# Tuning a minibinder against a bacterial DNA polymerase

Target, a bacterial DNA-directed DNA polymerase (possibly a single domain): MKIVVIHGEDNVKSRNRLEEVLTRVKYKGYDLIKVAGKKVNLTETTRAQSLFGQKQLFVLDEPDVADFGEFIKDQGEISDASIIAYFGKEVGRLTLKYLPKGAKVEKFDIPHKLWAFLDSFYPGNGQASLRILHEALVGNPIEMILALLARHVRDLYWVASEPKTFSSPPWRVSKLKRQADKFSKKHQQKVTAFLAQADFKSKTGQADLLTSLDLLIIKELE

Starting binder, 66 residues: MIEKEFEKRFREDAKELKKDGEEFAYAESFFFTMFTMPDSRGESFSFKALERLLRDFLEAWRSLNQ

The predicted pose of the binder on its target:
């Protein structure tokens, strides 16, 4: 098996990397076979299309991590398939250890300062959150920070309202629950509405996105 | 199924906000992107949770635009 794994919590960079690789492979004459969905048999899907001499690349778009782990464990040394597997989150070492020799793994992490900002975003912490936001801006575009904050606010709501359907390790669920407990559900939606408005006004030239985020922190996190 | 009922409910509630125009249409897309698309495992919010989210979001949106 010839396999490349792209993963990590920085979805913007990981998606951009995936598109870069797929564009390059397509110019080399590969036939791209996209495999998406949670109930797909990876072994059967990646079998037996190479008999016509066409170069084929199977693109696994966010497969189930457990199913992927079993697939590479069972087929990694046997299959001659060429595979790119993309995950919008970090894949654990216990899964990646089954990768065949010569597999390539590219991990795209969120910078530590961005995590520090996301973790600081709660009522009563506005002064620290504002300082950390401006520290996080060094080397990171404000649009990326907006996207990550929006996802983080969604995760806070999710873990508070329906933790059983939230797919994350127990340590992260516990951390998110503690942060979410500092918000009311209506307060979280107020933040969500503000982010939607800030993003729209930025993209239409009506307001500066950084100014909008500063105001959000001052008004809602004081 | 849940998706279709949610969309119908959202459209009914949005009738009062239609005159907000382009900004509201953007906010609708933003809300759907955040709360209705499944995660990488196909998990999503329950219909009851989405209904509460929608009402809280619309209330918050009106507050910002008053």
């Amino acid at each position: 098996m010839k396999i490349v794994v792209i993963h990590g919590e920085d979805n913007v960079k990981s998606r951009n990397r995936l598109e870069e690789v797929l564009t390059r492979v397509k110019y080399k004459g590969y036939d791209l076979i996209k495999v998406a969905g949670k109930k797909v048999n990876l072994t059967e899907t990646t079998r037996a299309q190479s008999l016509f001499g066409q170069k084929q690349l199977f693109v696994l778009d966010e497969p189930d991590v457990a199913d992927f782990g079993e697939f590479i464990k069972d087929q990694g040394e046997i299959s001659d398939a060429s595979i790119i597997a993309y995950f919008g989150k970090e894949v654990g070492r216990l899964t990646l250890k089954y990768l065949p020799k010569g597999a390539k793994v590219e991990k795209f992490d969120i910078p530590h300062k961005l995590w520090a900002f996301l973790d600081s975003f709660y009522p009563g912490n506005g002064q620290a959150s504002l300082r950390i936001l401006h520290e996080a801006l060094v080397g990171n575009p404000i649009e990326m920070i907006l996207a990550l904050l929006a996802r983080h606010v969604r995760d806070l709501y999710w873990v508070a309202s329906e933790p059983k359907t939230f797919s994350s390790p127990p340590w992260r669920v516990s951390k998110l629950k503690r942060q979410a407990d500092k918000f009311s559900k209506k307060h979280q939606q107020k933040v969500t509405a503000f982010l939607a408005q800030a993003d729209f006004k930025s993209k239409t030239g009506q307001a500066d996105l950084l100014t909008s985020l500063d105001l959000l922190i001052i008004k809602e996190l004081e | 199924m849940i998706e279709k009922e949610f969309e119908k409910r959202f459209r009914e509630d949005a009738k009062e906000l239609k005159k907000d125009g382009e900004e509201f249409a953007y906010a609708e897309s933003f809300f759907f992107t955040m709360f209705t698309m499944p995660d990488s495992r196909g998990e999503s919010f329950s219909f009851k949770a989405l209904e509460r989210l929608l009402r809280d979001f619309l209330e918050a949106w009106r507050s910002l635009n008053q």

The binder's helix 2 lies along target residues Ala150, Arg154 and Leu195 to Lys203. Helix 3 covers target Tyr157 and the stretch from Lys186 to Gln197, while the connecting loop reaches target Trp158, Glu162 and Ser167. All structures and outcomes here are computed predictions, untested at the bench. Each variant is built from the current lead and compared with it.

## Helix 2 and the connecting loop

With Phe35Ile + Asp39Gly + Ser44Asn, the binder likely ranks above the starting design, and this variant becomes the current lead. Ile35 gives up most of the phenylalanine's packing on target Arg154 and Thr192, and Asn44 takes over from Asp39 against target Trp158. Binder Phe30 also gains target Ala150 and Asp199. No single mutation can be credited.

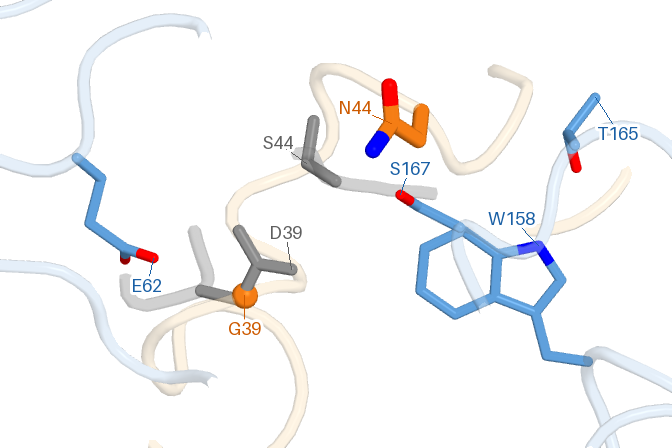
Asp39Gly + Ser44Asn near target Glu62, Trp158 and Ser167, with the old binder laid onto the new pose, old side chains gray, new ones orange and target residues blue. Here and below, any dashes link polar atoms that lie close in one sampled model; the text counts only contacts that most of the models share.

Changing to Glu23Thr + Pro38Phe gives a much looser predicted hold. In the lead, Glu23 hydrogen-bonds to target Gln197 and packs on Phe200, while Pro38 rests on target Asn11. The variant cannot be placed reliably, so the damage could come from either position.

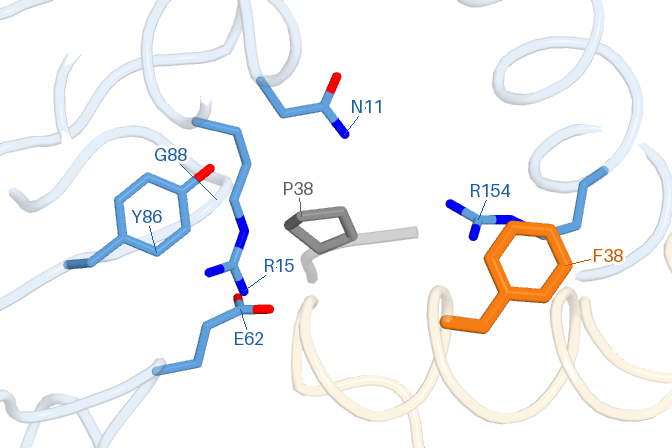
Pro38Phe laid onto the earlier pose, near target Asn11, Glu62 and Arg154.

Introducing Ala27Pro is expected to leave binding about the same, so the lead stays. Both residues only graze target Ala196. The pose shifts: binder Glu22 and Glu23 lose their contacts, while binder Phe31 picks up target Thr192 and Ala196. That trade may offset the usual cost of proline in a helix.

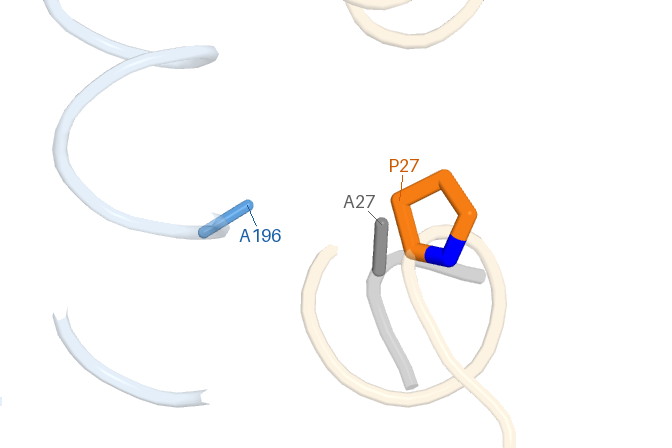
Ala27Pro beside target Ala196.

The predicted effect of Arg41Tyr + Phe45Met is stronger binding, and both carry forward. Arg41 merely brushes target Glu62, whereas Tyr41 packs on target Ser167. Met45 keeps the contacts with target Tyr157 and Trp158. A neutral ring may suit a spot near target Lys89 better than a positive charge does, though neither mutation is tried alone.

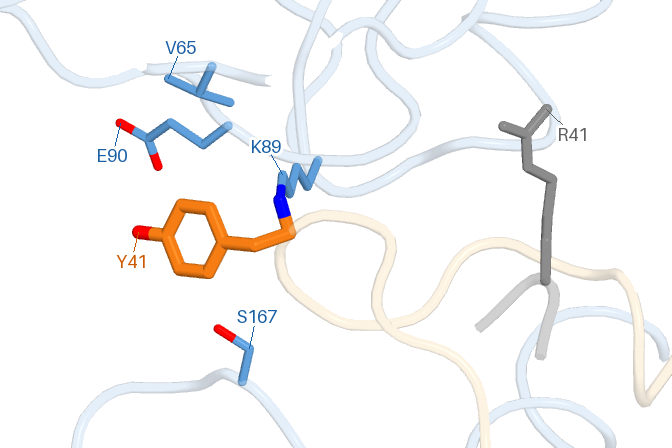
Arg41Tyr near target Lys89, Glu90 and Ser167, with the old binder laid onto the new pose.

Gly42Asp is predicted to weaken binding. Gly42 skims target Lys38, and Asp42 adds only glancing contacts with target Thr165 and Ser167. The pose moves, and binder Ser46 loses its hydrogen bonds to target Glu162. The loop may need glycine's backbone freedom to hold that arrangement.

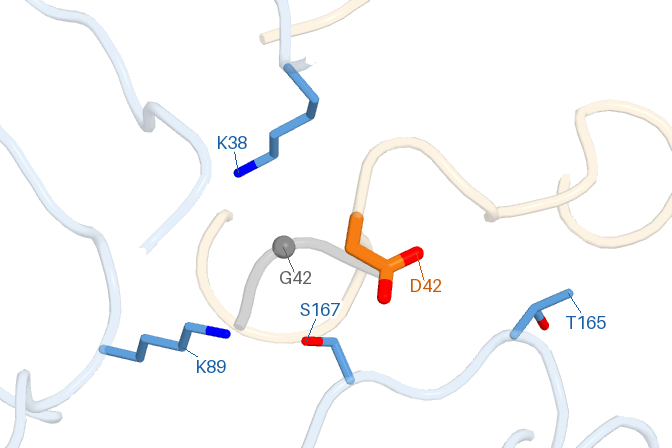
Gly42Asp near target Lys38, Thr165 and Ser167.

## The face of helix 2

With Phe30Pro, the binder likely ranks far below the current lead. Phe30 sits on a largely hydrophobic target patch of Leu146, Ala150, Leu195 and Ala196, edged by Asp199. The variant has no dependable pose, plausibly because proline both vacates that patch and disrupts the helix.

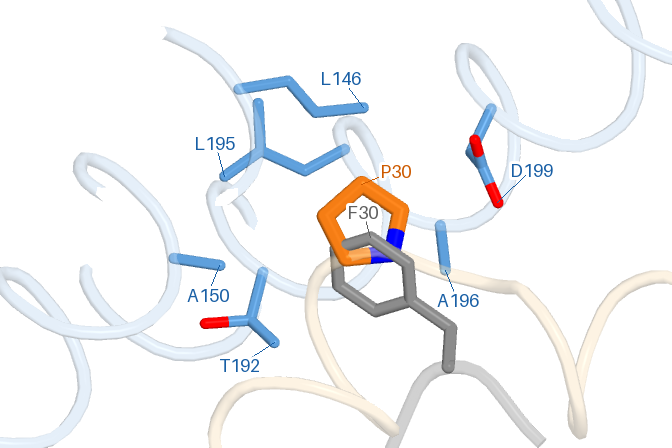
Phe30Pro laid onto the earlier pose, facing target Leu146, Ala150, Leu195 and Ala196.

Swap in Glu23Tyr and the modelled hold is far looser. The hydrogen bond to target Gln197 and the packing on Phe200 disappear, and the tyrosine makes no lasting contact. Glutamate's reach and polar tip seem to fit here, although the Ala27Pro variant loses the same contacts without penalty, so they cannot be the whole explanation.

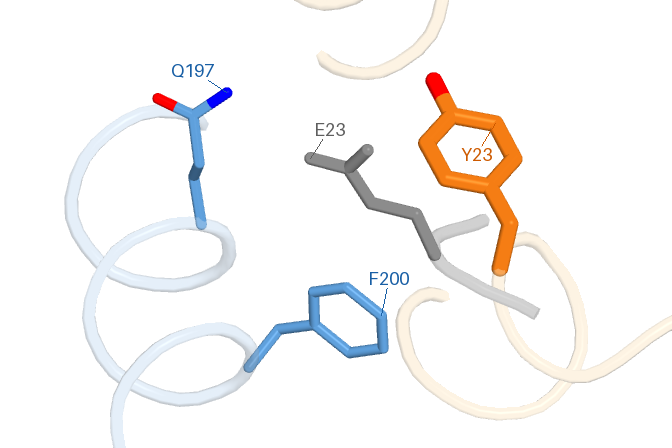
Glu23Tyr near target Gln197 and Phe200.

Introducing Phe30Arg + Arg52Leu is expected to lower binding sharply, and no trustworthy pose emerges. Arg52 has only a slight touch on target Tyr157 and Ser161 to lose. The likelier problem is a charge replacing the ring on that hydrophobic patch, though the pair leaves this unproven.

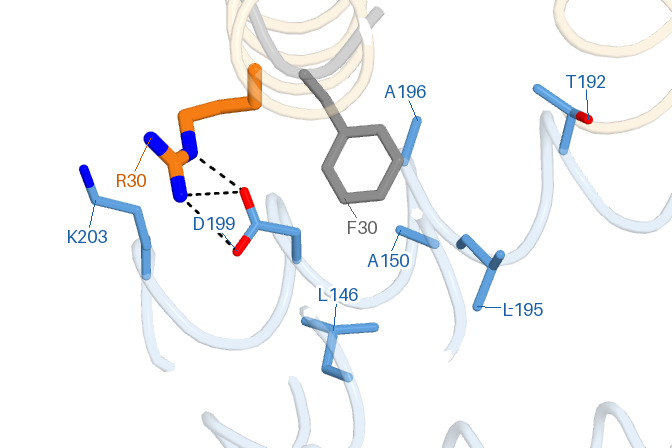
Phe30Arg near target Leu146, Leu195, Ala196 and Asp199.

The modelled effect of Glu22Ser + Glu23Thr is much weaker binding, again without a settled pose. Both glutamates lie against target Phe200, and Glu23 also reaches target Gln197. Serine and threonine are shorter and less favorable in helices, and either property could matter.

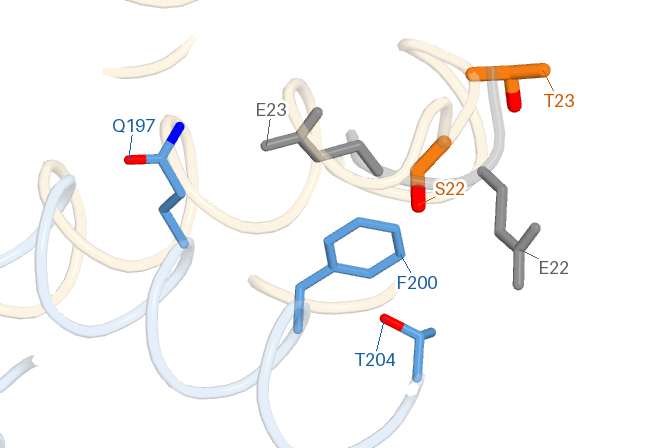
Glu22Ser + Glu23Thr laid onto the earlier pose, near target Gln197, Phe200 and Thr204.

## Around target Arg154 and Tyr157

Pro38Tyr is computed to weaken binding. Pro38 packs on target Asn11, Glu62 and Gly88, with a backbone hydrogen bond to target Arg154. Tyr38 retains only Asn11, and hydrogen bonds from binder Glu23 and Ser46 also vanish. Proline probably shapes this loop in a way that a bulky aromatic cannot.

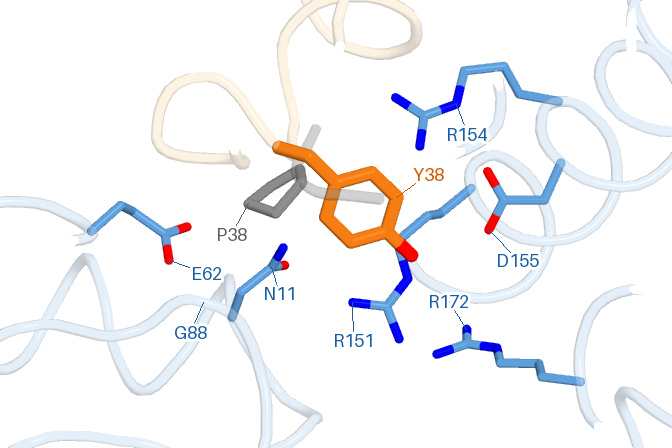
Pro38Tyr near target Asn11, Glu62, Gly88 and Arg154.

With Leu53Tyr, the binder likely ranks alongside the current lead, which is retained. Leu53, in helix 3, packs on target Tyr157 and Gln189. Tyr53 keeps that packing and adds target Arg154, but drops the backbone hydrogen bond to Tyr157. The gains and losses may simply cancel.

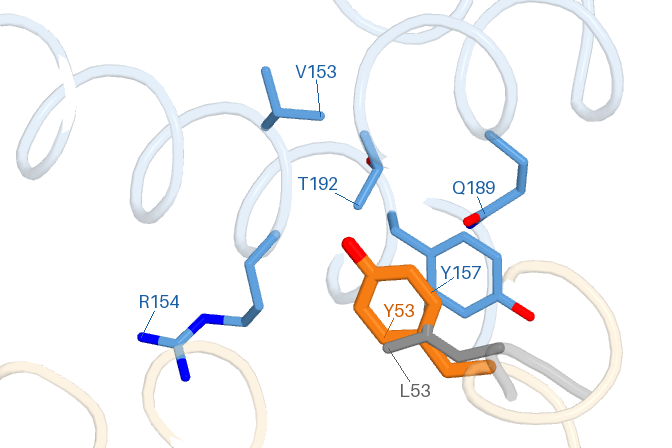
Leu53Tyr among target Arg154, Tyr157 and Gln189.

Changing to Met34Leu tightens the predicted hold, making this the current lead. Leu34, in helix 2, preserves the packing on target Ala150 and Arg154 and the backbone hydrogen bond to Arg154, but lets go of target Thr192. Binder Asp56 gains target Tyr157. The contacts do not clearly explain the improvement, though leucine's lower flexibility may help.

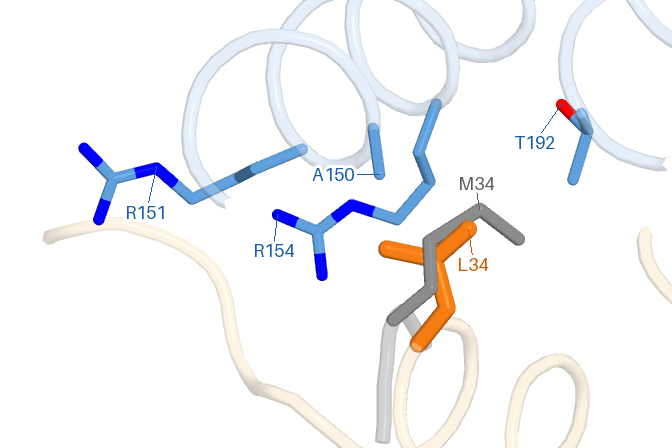
Met34Leu near target Ala150, Arg154 and Thr192.

Introducing Leu53Phe is expected to raise binding, and it joins the lead. Like tyrosine, Phe53 extends the packing to target Arg154, but it also keeps the backbone hydrogen bond to target Tyr157 and adds another to Gln189. This suggests the site welcomes a ring without a hydroxyl, although the tyrosine variant differs at position 34 too.

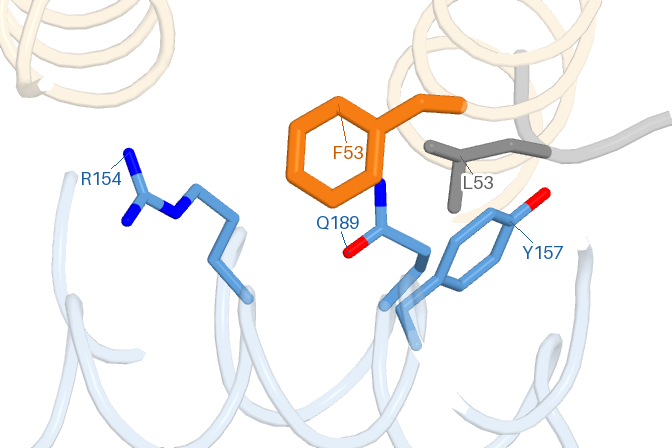
Leu53Phe among target Arg154, Tyr157 and Gln189.

## The edges of the interface

The predicted effect of Glu22Tyr is far weaker binding. Glu22 packs on target Phe200, but Tyr22 finds no stable partner, and binder Phe30 loses target Leu146. A nearby aromatic evidently does not guarantee stacking, though these contact changes hardly account for so large a drop.

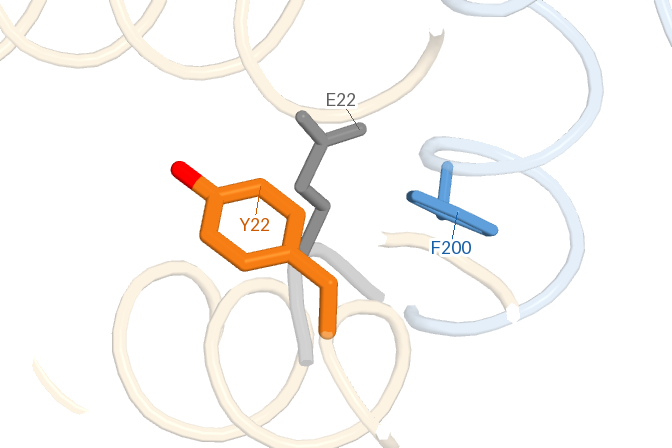
Glu22Tyr near target Phe200.

Lys8Glu + Tyr26Lys + Trp61Val is predicted to weaken binding greatly. Position 8, in helix 1, has no steady target contact either way. Tyr26 hydrogen-bonds to target Asp199 and Lys203 and packs on Phe200, whereas Lys26 keeps only the Phe200 contact. Val61 touches target Ala193 instead of Gln197. Losing Tyr26's network looks costly, but its share cannot be separated.

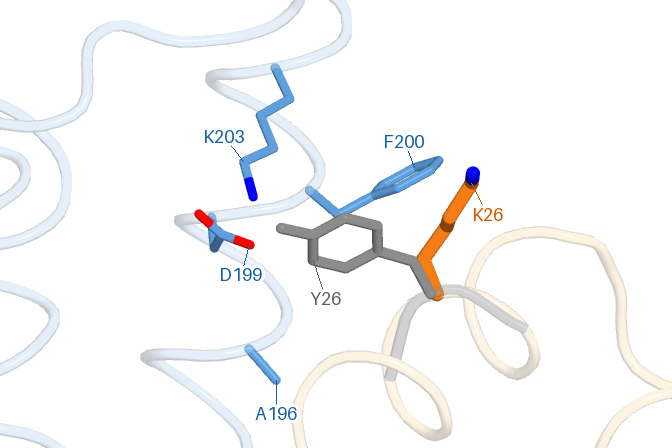
Tyr26Lys near target Asp199, Phe200 and Lys203.

With Glu43Trp + Leu64Val, the binder likely ranks far below the current lead. Glu43 packs on target Trp158 and Ser167 and hydrogen-bonds to the Ser167 backbone, none of which Trp43 maintains. Val64 still meets target Ala193, Phe194 and Gln197. That points toward the loop mutation, though valine's poorer helix propensity could contribute.

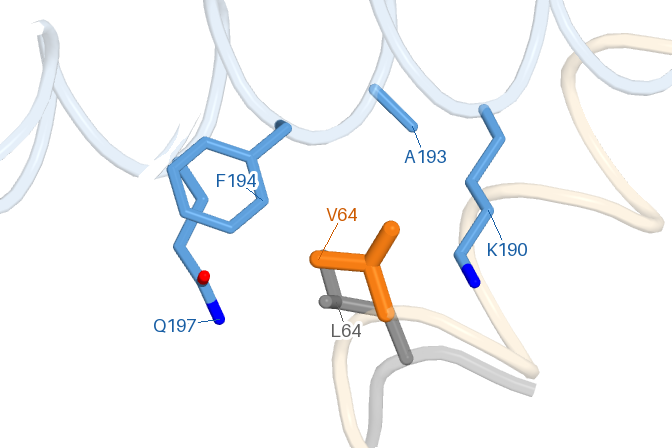
Leu64Val against target Ala193, Phe194 and Gln197.

## What the predictions favor

The best design carries Met34Leu + Phe35Ile + Asp39Gly + Arg41Tyr + Ser44Asn + Phe45Met + Leu53Phe. It is predicted to bind far better than the start, with a confidently modelled interface.

Final binder: MIEKEFEKRFREDAKELKKDGEEFAYAESFFFTLITMPGSYGENMSFKALERFLRDFLEAWRSLNQ

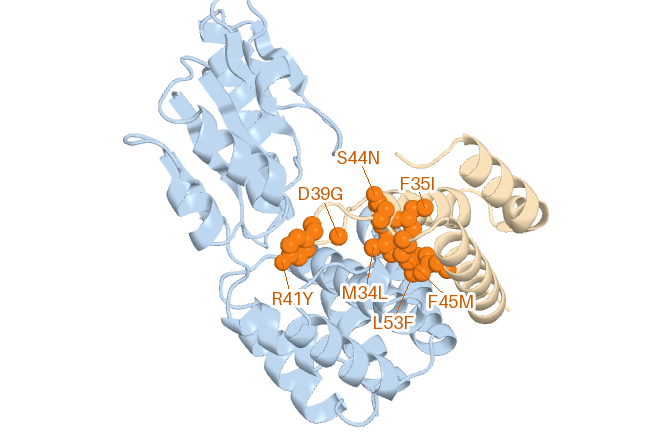
The final complex, with the target pale blue, the binder pale orange and side chains that differ from the start as orange spheres.

The predictions favor a hydrophobic center: binder Phe30 on the target's Leu146, Ala150, Leu195 and Ala196 patch, Leu34 against target Ala150 and Arg154, and Phe53 among target Arg154, Tyr157 and Gln189. Beside it, they favor keeping binder Glu22, Glu23 and Tyr26 around target Phe200, where they combine packing with hydrogen bonds to target Gln197, Asp199 and Lys203.

In the loop, the favored pattern is Pro38 and Gly42, probably for shape, with Tyr41 packing on target Ser167 and polar side chains at 43 and 46 bonding to target Ser167 and Glu162. Binder Phe57 on target Thr192 and Ala193, and Glu59's salt bridge to target Lys186, also contribute contacts but are never varied.

The changes to avoid are tyrosine at 22, 23 or 38, aspartate at 42 and proline at 30. Arginine at 30, short side chains at 22 and 23, lysine at 26 and tryptophan at 43 are also suspect, though each is seen only in combination.